A nanobody against a RepB-like DNA primase domain

The surface covered by this nanobody belongs to a RepB-like DNA primase domain-containing protein from Roseobacteraceae. It is made of a short strand, one face of a helix and several neighbouring loops, and it mixes hydrophobic side chains with aspartates and other polar groups. Nothing described here was measured; every structure and every effect is a prediction.

Target sequence: MIVEYNRSAIECHIKLLTRPWIEDGLSTLLEIRCLQDKGRSKSLYVDPTDADFLDDAITKVCDLNQAGWNAYICVNPMDNTNVGPANDEAIVAAYFVFADADDGEASQQLLASHVQPDFYVQTGTVPTQRLHAYWRIDGIPDLDDWQVMQKRLITKFGSDKAICNPSRVMRLAGTVAYPSKTKEIRGYVPETTLLKEGT

Starting nanobody: QVQLVESGGGLVQPRGSLRLSCAASGFVSSIHSMSWYRQAPGKEREMVSTIYSRSGSTNYSDSVKGRFTISRDNAKNTVYLHMNSLKPEDTAVYYCNALTMYEKPWGQGTQVTVSS

Folding the sequences together gives this model.
């Protein structure tokens, strides 16, 4: 089995996240953060309304991922005057709530939910299914209000409590997830992450 | 690396006109868009207008739409902001910004003052 990135899935995940920003006429930046196993990081700052720029950035992410870099996306739009990686103060609004189901039990609870996600990213299947799930909301410019909603979601599904800050990055769908040495010992393997629409 | 130098600011009467220039130098081929921002005393820096390098498309904030025009001279690697029908509310330091994949360089700014 060949483990490769899927460019179409990368494009789709970015468009799903950024479409509401564009529809609301926001002047914001998308951050894609790439991490190498030895702690090196590289952030790309992309205007999602510039199709040529976005295409160039995706090509670079694909090159980095093929070279062994893990790729993450900042889910929320960043103020276009911010320099450097997004911090919570740089985030201008939120259009999704999201959850990280990092084991098989959490993944099952998420999939059995009466309120199905609009889409999800399968980040792995070995040793157990792992999912990131996304629910679309009306845009919320008050990030404290959003954080209350986000924390309620985490409590409801028993998902990873760390996934509650406005500047949160999540695995970019379509990229290969490369496990750390600790995760390899626990049975994790490199896997192409998949984008799936909800039912 | 990309360097930006603004010029053309000054004192102007209400309803007057002014043209700002932003000259880019260095690795100009890496620039995907160029923008004008402004910052009045005690306020946050706000976007005024953007021009995209490949498409040539432009964008304007609502507060300046119909009064300001952004344009580009590729031979000079210079972006202009043509400001017409100026109001006291347009008084600010105007900054040029470029967006590349890895950096967002800023110019030093140029003062525009609209007063009687």
């Amino acid at each position: 089995m060949i483990v490769e990135y899927n460019r179409s899935a990368i494009e789709c995940h970015i468009k799903l996240l950024t479409r509401p920003w564009i529809e609301d006429g926001l002047s914001t930046l998308l951050e894609i953060r790439c991490l190498q196993d030895k702690g090196r990081s590289k952030s790309l700052y992309v205007d999602p309304t510039d199709a040529d720029f976005l295409d160039d950035a995706i090509t670079k992410v694909c090159d980095l991922n093929q070279a062994g870099w893990n790729a993450y996306i900042c889910v929320n739009p960043m103020d276009n005057t911010n320099v450097g990686p997004a911090n919570d103060e740089a985030i201008v609004a939120a259009y999704f709530v999201f959850a990280d189901a990092d084991d098989g039990e959490a993944s099952q609870q998420l999939l059995a939910s009466h309120v199905q996600p609009d889409f999800y990213v399968q980040t792995g299947t070995v040793p157990t299914q792992r999912l990131h799930a996304y629910w679309r909301i009306d845009g919320i410019p008050d990030l404290d209000d959003w954080q209350v909603m986000q924390k309620r979601l985490i409590t409801k599904f028993g998902s990873d409590k760390a996934i509650c800050n406005p500047s949160r990055v999540m695995r970019l769908a379509g990229t290969v997830a490369y496990p750390s040495k600790t995760k390899e010992i626990r049975g994790y393997v490199p896997e192409t992450t998949l984008l799936k629409e909800g039912t | 690396q990309v360097q930006l130098v603004e010029s053309g600011g000054g004192l102007v009467q209400p309803r007057g006109s002014l043209r700002l220039s932003c000259a880019a130098s260095g690795f100009v081929s890496s620039i995907h868009s160029m923008s004008w921002y402004r910052q009045a005393p005690g306020k946050e820096r706000e976007m005024v207008s953007t021009i995209y390098s490949r498409s040539g498309s432009t964008n304007y904030s609502d507060s300046v739409k119909g009064r300001f025009t952004i344009s580009r001279d590729n031979a000079k690697n210079t972006v202009y902001l043509h400001m017409n029908s100026l109001k006291p509310e347009d008084t600010a330091v105007y900054y040029c910004n470029a967006l590349t994949m890895y950096e967002k360089p800023w110019g030093q700014g140029t003062q525009v003052t609209v007063s009687s």

Residues are numbered sequentially along each chain, with no antibody numbering scheme. In the starting model, the binder's CDR3 lay against the target's Leu29, its strand at Leu44 and Tyr45, and its helix from Phe53 to Lys60. CDR1 also met the helix, while CDR2 reached the target's Asp47, Asp50, Asp52 and Asp56. The framework residues Tyr37 and Trp106 rested on the target's Thr81. Each round mutated the best design so far and was judged against it.

Round 1. The mutation L99R replaced a CDR3 leucine that lay against the target's Leu29 and Phe53. The result was likely a far poorer binder than the starting design, and it was dropped. No reliable binding mode emerged. A charged group is costly to strip of water, and these hydrophobic neighbours probably offered little in return.

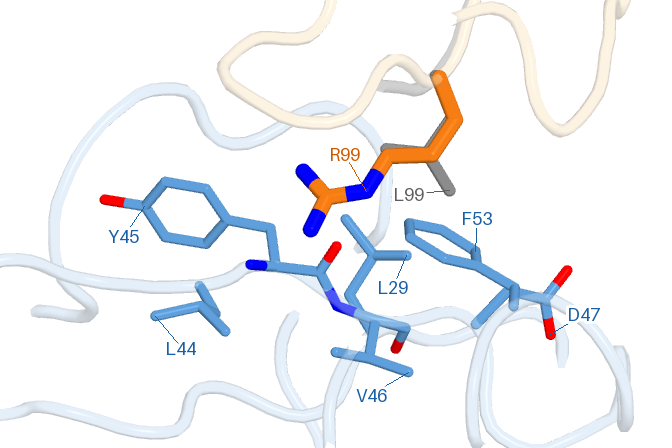
L99R laid onto the earlier design's pose near target Leu29 and Phe53, with the old side chain gray, the new one orange and the target's residues blue. Only one of the repeated predictions is pictured each time, with dashes for its possible hydrogen bonds; the text goes by what most predictions agree on, which may be fewer bonds.

Round 2. Tyr102 of CDR3 rested against the target's Lys42 and Leu44. Introduced into the starting design, Y102D produced no net change in predicted binding and was not adopted. The aspartate formed a salt bridge with Lys42, which may have made up for the lost packing of the ring.

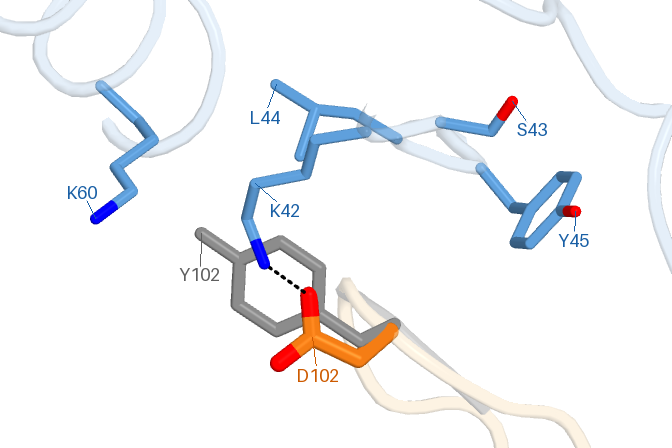
Y102D beside target Lys42, Leu44 and Lys60.

Round 3. T100F and M101W were made together in CDR3. Thr100 only grazed the target's Tyr45 and Phe53, whereas Met101 lay among Leu44, Phe53, Asp56, Ala57 and Lys60 and shared a backbone hydrogen bond with Tyr45. The pair rendered the binder far less potent in the prediction and was discarded. The variant could not be placed with confidence. Adjacent aromatic rings may have crowded the space between strand and helix, though neither mutation could be blamed alone.

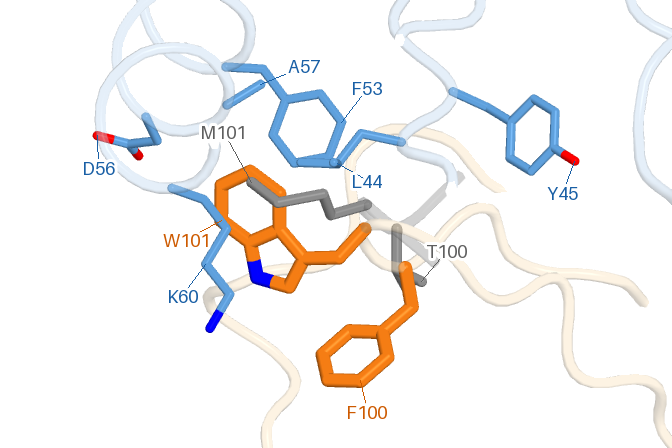
T100F and M101W with target Leu44, Tyr45, Phe53 and Ala57.

Round 4. R54V changed a CDR2 arginine that touched the target's Asp52 and formed a salt bridge with Asp56, while Y102F removed the hydroxyl from the ring lying against Lys42 and Leu44. This was likely a much poorer binder than the starting design, which was retained. No dependable complex was obtained. Losing a positive charge beside the acidic helix was a plausible cause, but its effect could not be separated from that of Y102F.

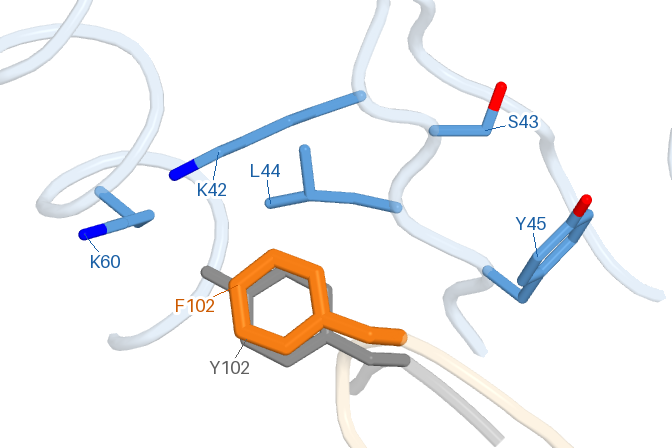
Y102F near target Lys42, Leu44 and Tyr45.

Round 5. H32R in CDR1 was combined with Y52R in CDR2. His32 had touched the target's Phe53 and Asp56, and Tyr52 had hydrogen-bonded to Asp47 and leaned on Asp50. Together the mutations produced a predicted gain in binding, and this became the best design so far. Arg32 kept the histidine's contacts and added a salt bridge to Asp56. Arg52 formed salt bridges with Asp47 and Asp50 and hydrogen-bonded to the side chain and backbone of Thr49, while the binder's Lys104 left the target's Leu29. Matching positive charges to an acidic patch probably explained the gain, though each arginine's share was unknown.

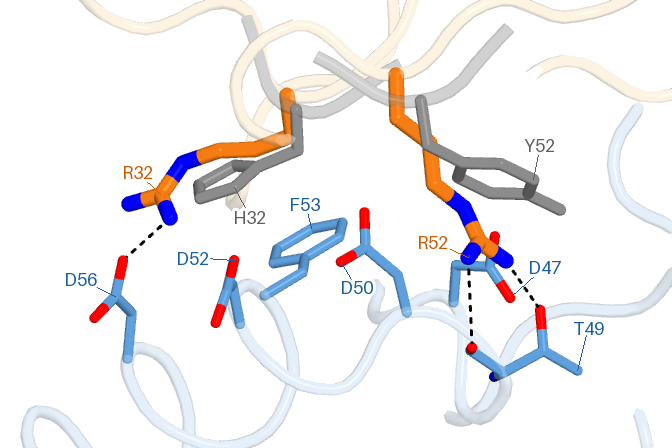
H32R and Y52R with target Asp47, Thr49, Asp50, Phe53 and Asp56.

Round 6. With both arginines in place, Y102Q substituted a flexible amide for the tyrosine lying against the target's Lys42 and Leu44. It rendered the binder much less potent in the model and was rejected. No convincing binding mode was found. Glutamine offered neither a broad ring for packing nor a charge to attract the lysine, which may have been the reason.

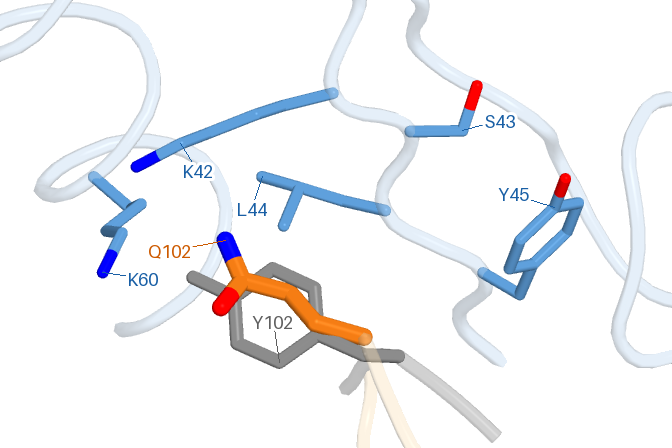
Y102Q beside target Lys42, Ser43 and Leu44.

Round 7. Y102N put a shorter amide in place of the same tyrosine, again next to the target's Lys42 and Leu44. This was likely a far poorer binder than the best design so far, and the tyrosine stayed. The placement of the nanobody was uncertain. Asparagine is close to aspartate in shape, so the contrast with round 2 suggested a role for charge, although the parent designs differed.

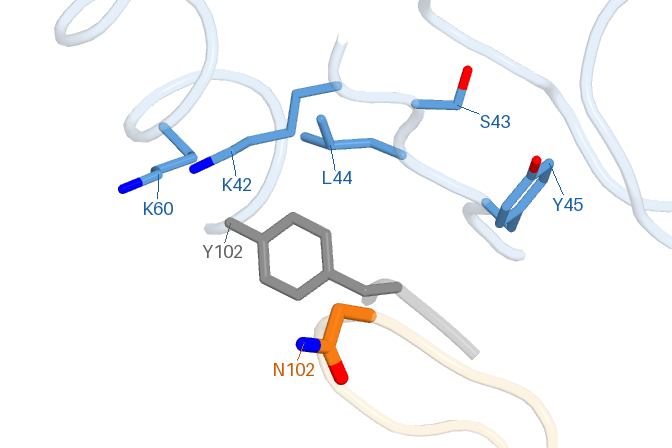
Y102N laid onto the earlier design's pose near target Lys42 and Leu44.

Round 8. M101V shortened the CDR3 methionine that reached from the target's Leu44 to Phe53, Asp56, Ala57 and Lys60. Introduced into the best design so far, it produced a large predicted loss in binding and was set aside. No trustworthy complex resulted. Valine is hydrophobic too, but short and branched close to the backbone, and it probably could not fill the space between strand and helix.

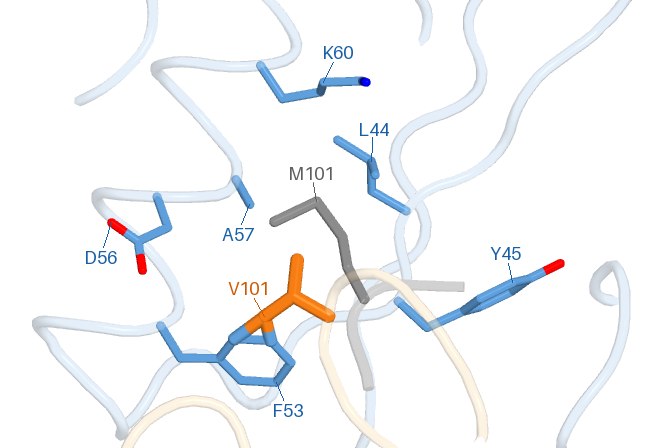
M101V among target Leu44, Phe53, Ala57 and Lys60.

Round 9. Y102H exchanged the tyrosine against the target's Lys42 and Leu44 for a smaller, more polar ring. It was predicted to render the binder far less potent and was not kept. The model settled on no reliable arrangement. Histidine apparently could not reproduce tyrosine's packing, and it brought no negative charge in compensation.

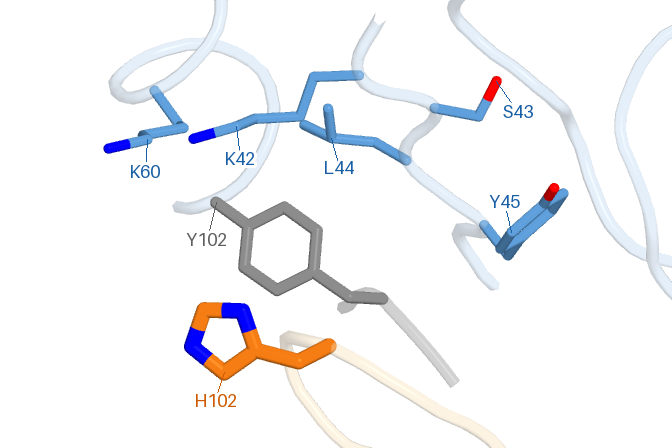
Y102H laid onto the earlier design's pose near target Lys42, Leu44 and Tyr45.

Round 10. L99K placed a lysine where the binder's leucine met the target's Leu29 and Phe53. The variant was likely a much poorer binder than the best design so far and went no further. As with arginine, no credible binding mode appeared. The target's Asp47 was nearby, but the hydrophobic surroundings seemed to count for more.

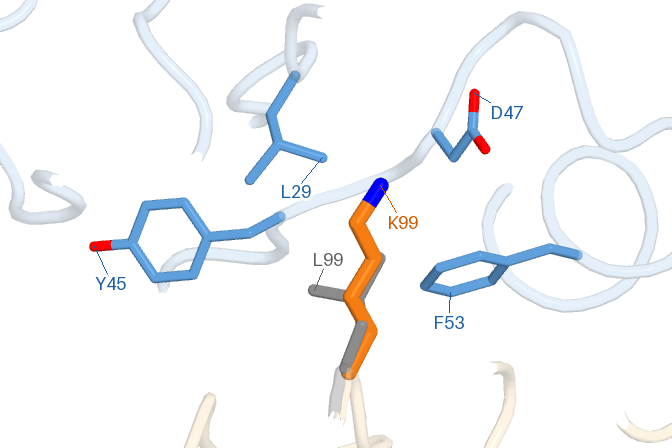
L99K laid onto the earlier design's pose near target Leu29, Asp47 and Phe53.

Round 11. R52M replaced the CDR2 arginine that engaged the target's Asp47, Thr49 and Asp50. It produced a large loss in computed binding, so the arginine remained. The complex could not be modelled with confidence. Methionine retains much of arginine's length but cannot donate a hydrogen bond from its side chain, as both arginine and the original tyrosine can. This loop of the target probably needed a polar partner.

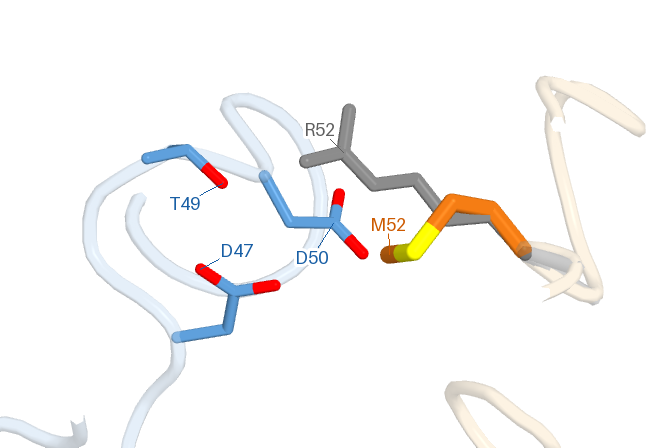
R52M laid onto the earlier design's pose near target Asp47, Thr49 and Asp50.

Round 12. Y102D was made again, now alongside Arg32 and Arg52, removing the ring that lay against the target's Lys42 and Leu44. It rendered the binder more potent in the prediction and was carried forward. Asp102 merely brushed Ser43, Leu44 and Tyr45, without the salt bridge of round 2. The binder's Lys104 shifted from Asn80 to lie against Leu29 and Tyr45 and hydrogen-bond to the backbone of Asn82. The aspartate's own contacts did not explain the gain. The lysine's new position may have helped, as may a looser attraction to the target's Lys42 and Lys60.

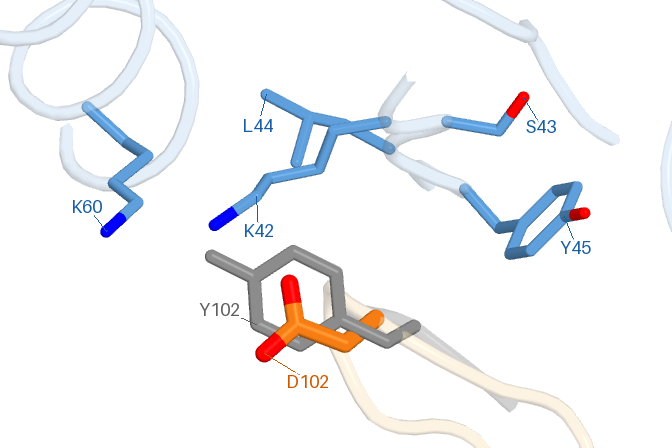
Y102D with target Lys42, Ser43, Leu44, Tyr45 and Lys60.

Round 13. K104I changed that CDR3 lysine, which touched the target's Leu29 and Tyr45 and hydrogen-bonded to the backbone at Asn82 and Gly84. The result was likely a poorer binder than the best design so far and was dropped. Ile104 touched Tyr45 and Val83 but made no hydrogen bonds, while the binder's Asp102 gained a salt bridge to Lys60. Lysine probably suited the site because it combines a hydrocarbon stem with a tip that can bond to backbone carbonyls.

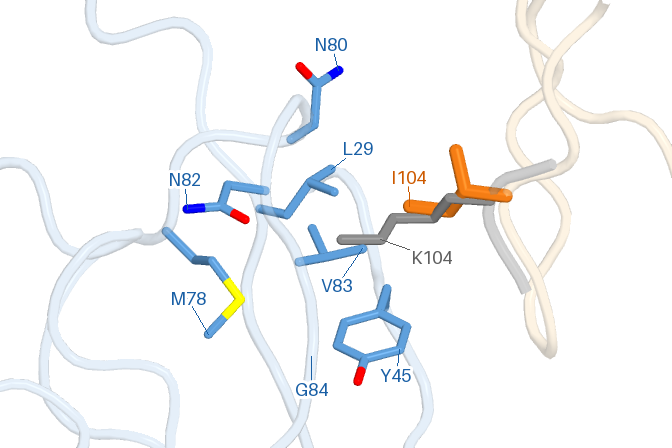
K104I with target Leu29, Tyr45, Asn82, Val83 and Gly84.

Round 14. S33K lengthened a CDR1 serine that had no lasting contact with the target. Introduced into the best design so far, it produced a predicted gain in binding and was kept. Lys33 formed a salt bridge with the target's Asp47. The binder's Arg52 lost its salt bridge to Asp50 but kept the one to Asp47. Bringing an unused position within reach of the acidic loop apparently outweighed that loss.

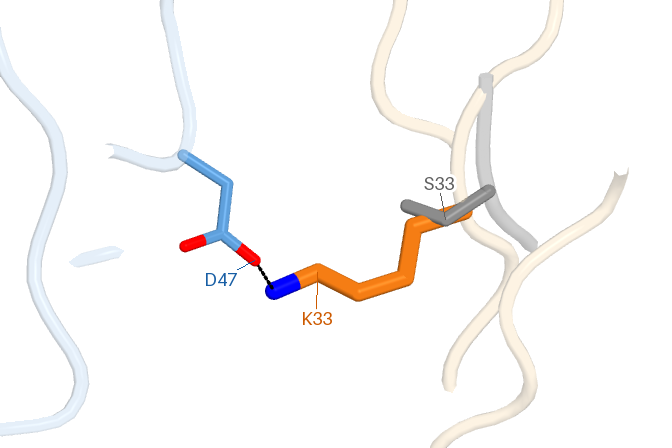
S33K beside target Asp47.

Round 15. L99W enlarged the binder's leucine against the target's Leu29 and Phe53. It was predicted to render the binder far less potent, and leucine was retained. Trp99 kept those neighbours, also touched Tyr45, Val46, Asp47 and Asn80, and hydrogen-bonded to the Tyr45 backbone. The binder's Arg52 regained its salt bridge to Asp50 but lost a hydrogen bond to Thr49, and Lys104 gave up Tyr45 and Asn82 for the backbone of Asn80. Despite its wider contacts, the bulky ring seemed to unsettle the surrounding interface.

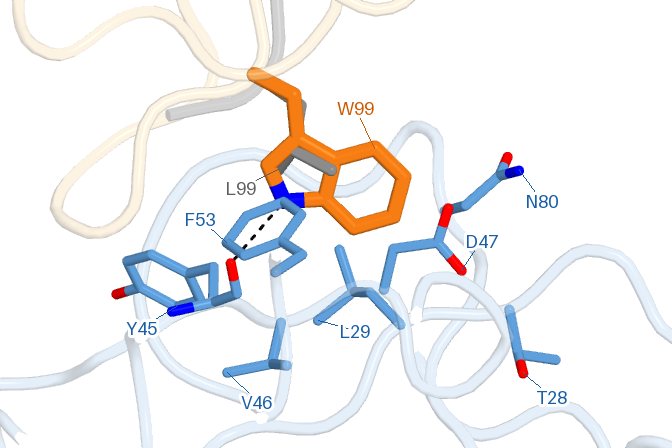
L99W with target Leu29, Tyr45, Asp47, Phe53 and Asn80.

Round 16. R52H and M101L were made together. Arg52 had engaged the target's Asp47, Thr49 and Asp50, and Met101 had spanned the strand and helix from Leu44 to Lys60. This was likely a much poorer binder than the best design so far and was discarded. His52 hydrogen-bonded to Asp50 but no longer reached Asp47 or Thr49. Leu101 kept the backbone bond to Tyr45 and touched Phe53, Asp56 and Ala57, but lost Leu44 and Lys60. Elsewhere, the binder's Arg54 met Asp52 and its Lys104 left Leu29. Both replacements had a shorter reach, and either could have caused the decline.

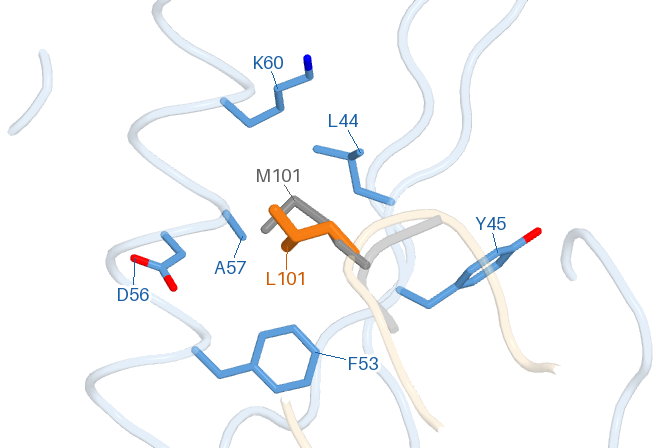
M101L among target Leu44, Tyr45, Phe53, Ala57 and Lys60.

Round 17. L99I replaced the leucine against the target's Leu29 and Phe53 with its isomer. It produced a loss in predicted binding and was not adopted. Ile99 touched Phe53 but no longer Leu29, and a new salt bridge between the binder's Asp102 and the target's Lys60 did not compensate. With size and hydrophobicity almost unchanged, the position of the branch was the likely cause.

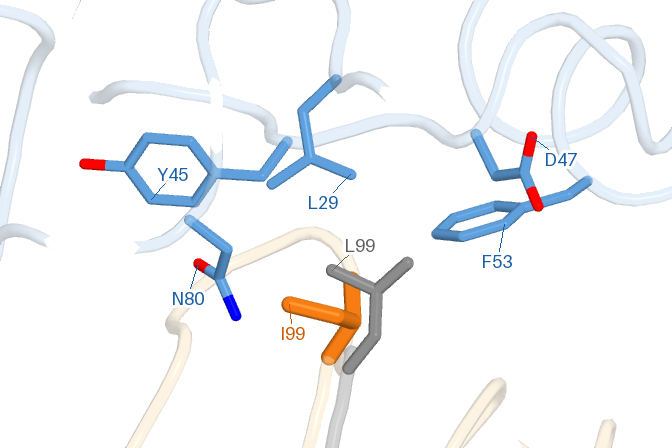
L99I with target Leu29, Tyr45 and Phe53.

The best design overall came from round 14. It carried H32R, S33K, Y52R and Y102D, had a confidently modelled interface, and was predicted to bind far better than the starting nanobody.

Final nanobody: QVQLVESGGGLVQPRGSLRLSCAASGFVSSIRKMSWYRQAPGKEREMVSTIRSRSGSTNYSDSVKGRFTISRDNAKNTVYLHMNSLKPEDTAVYYCNALTMDEKPWGQGTQVTVSS

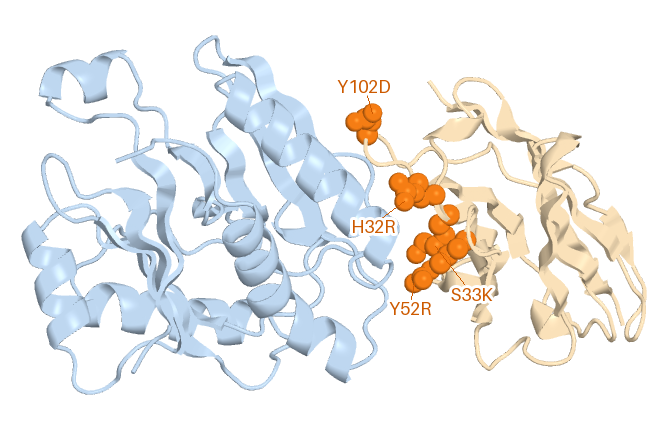
The whole final complex, with the target pale blue, the binder pale orange and the side chains that differ from the start as orange spheres.

For this target, the predictions favor a closely fitted hydrophobic centre with long, positively charged side chains around it. At the centre, the binder's Leu99 met the target's Leu29 and Phe53, and Met101 lay between Leu44 and the helix while its backbone paired with Tyr45. On the acidic side, the favored arrangement had Arg32 at the target's Asp56, Lys33 and Arg52 at Asp47, and Arg52 also against Thr49 and Asp50. The binder's Lys104 joined packing against Leu29 and Tyr45 with hydrogen bonds to the backbone of Asn82 and Gly84. Its Tyr37 and Trp106 rested on Thr81 but were never varied. At binder position 102, near the target's lysines, aspartate was favored once the arginines were present, even without a steady contact.

The predictions argue against charge, extra bulk or altered branching at binder position 99, a short branched residue at 101, purely hydrophobic replacements at 52 and 104, and glutamine, asparagine or histidine at 102. They favor positive charge where it can reach an aspartate or a backbone carbonyl, and a close fit over a larger area of contact.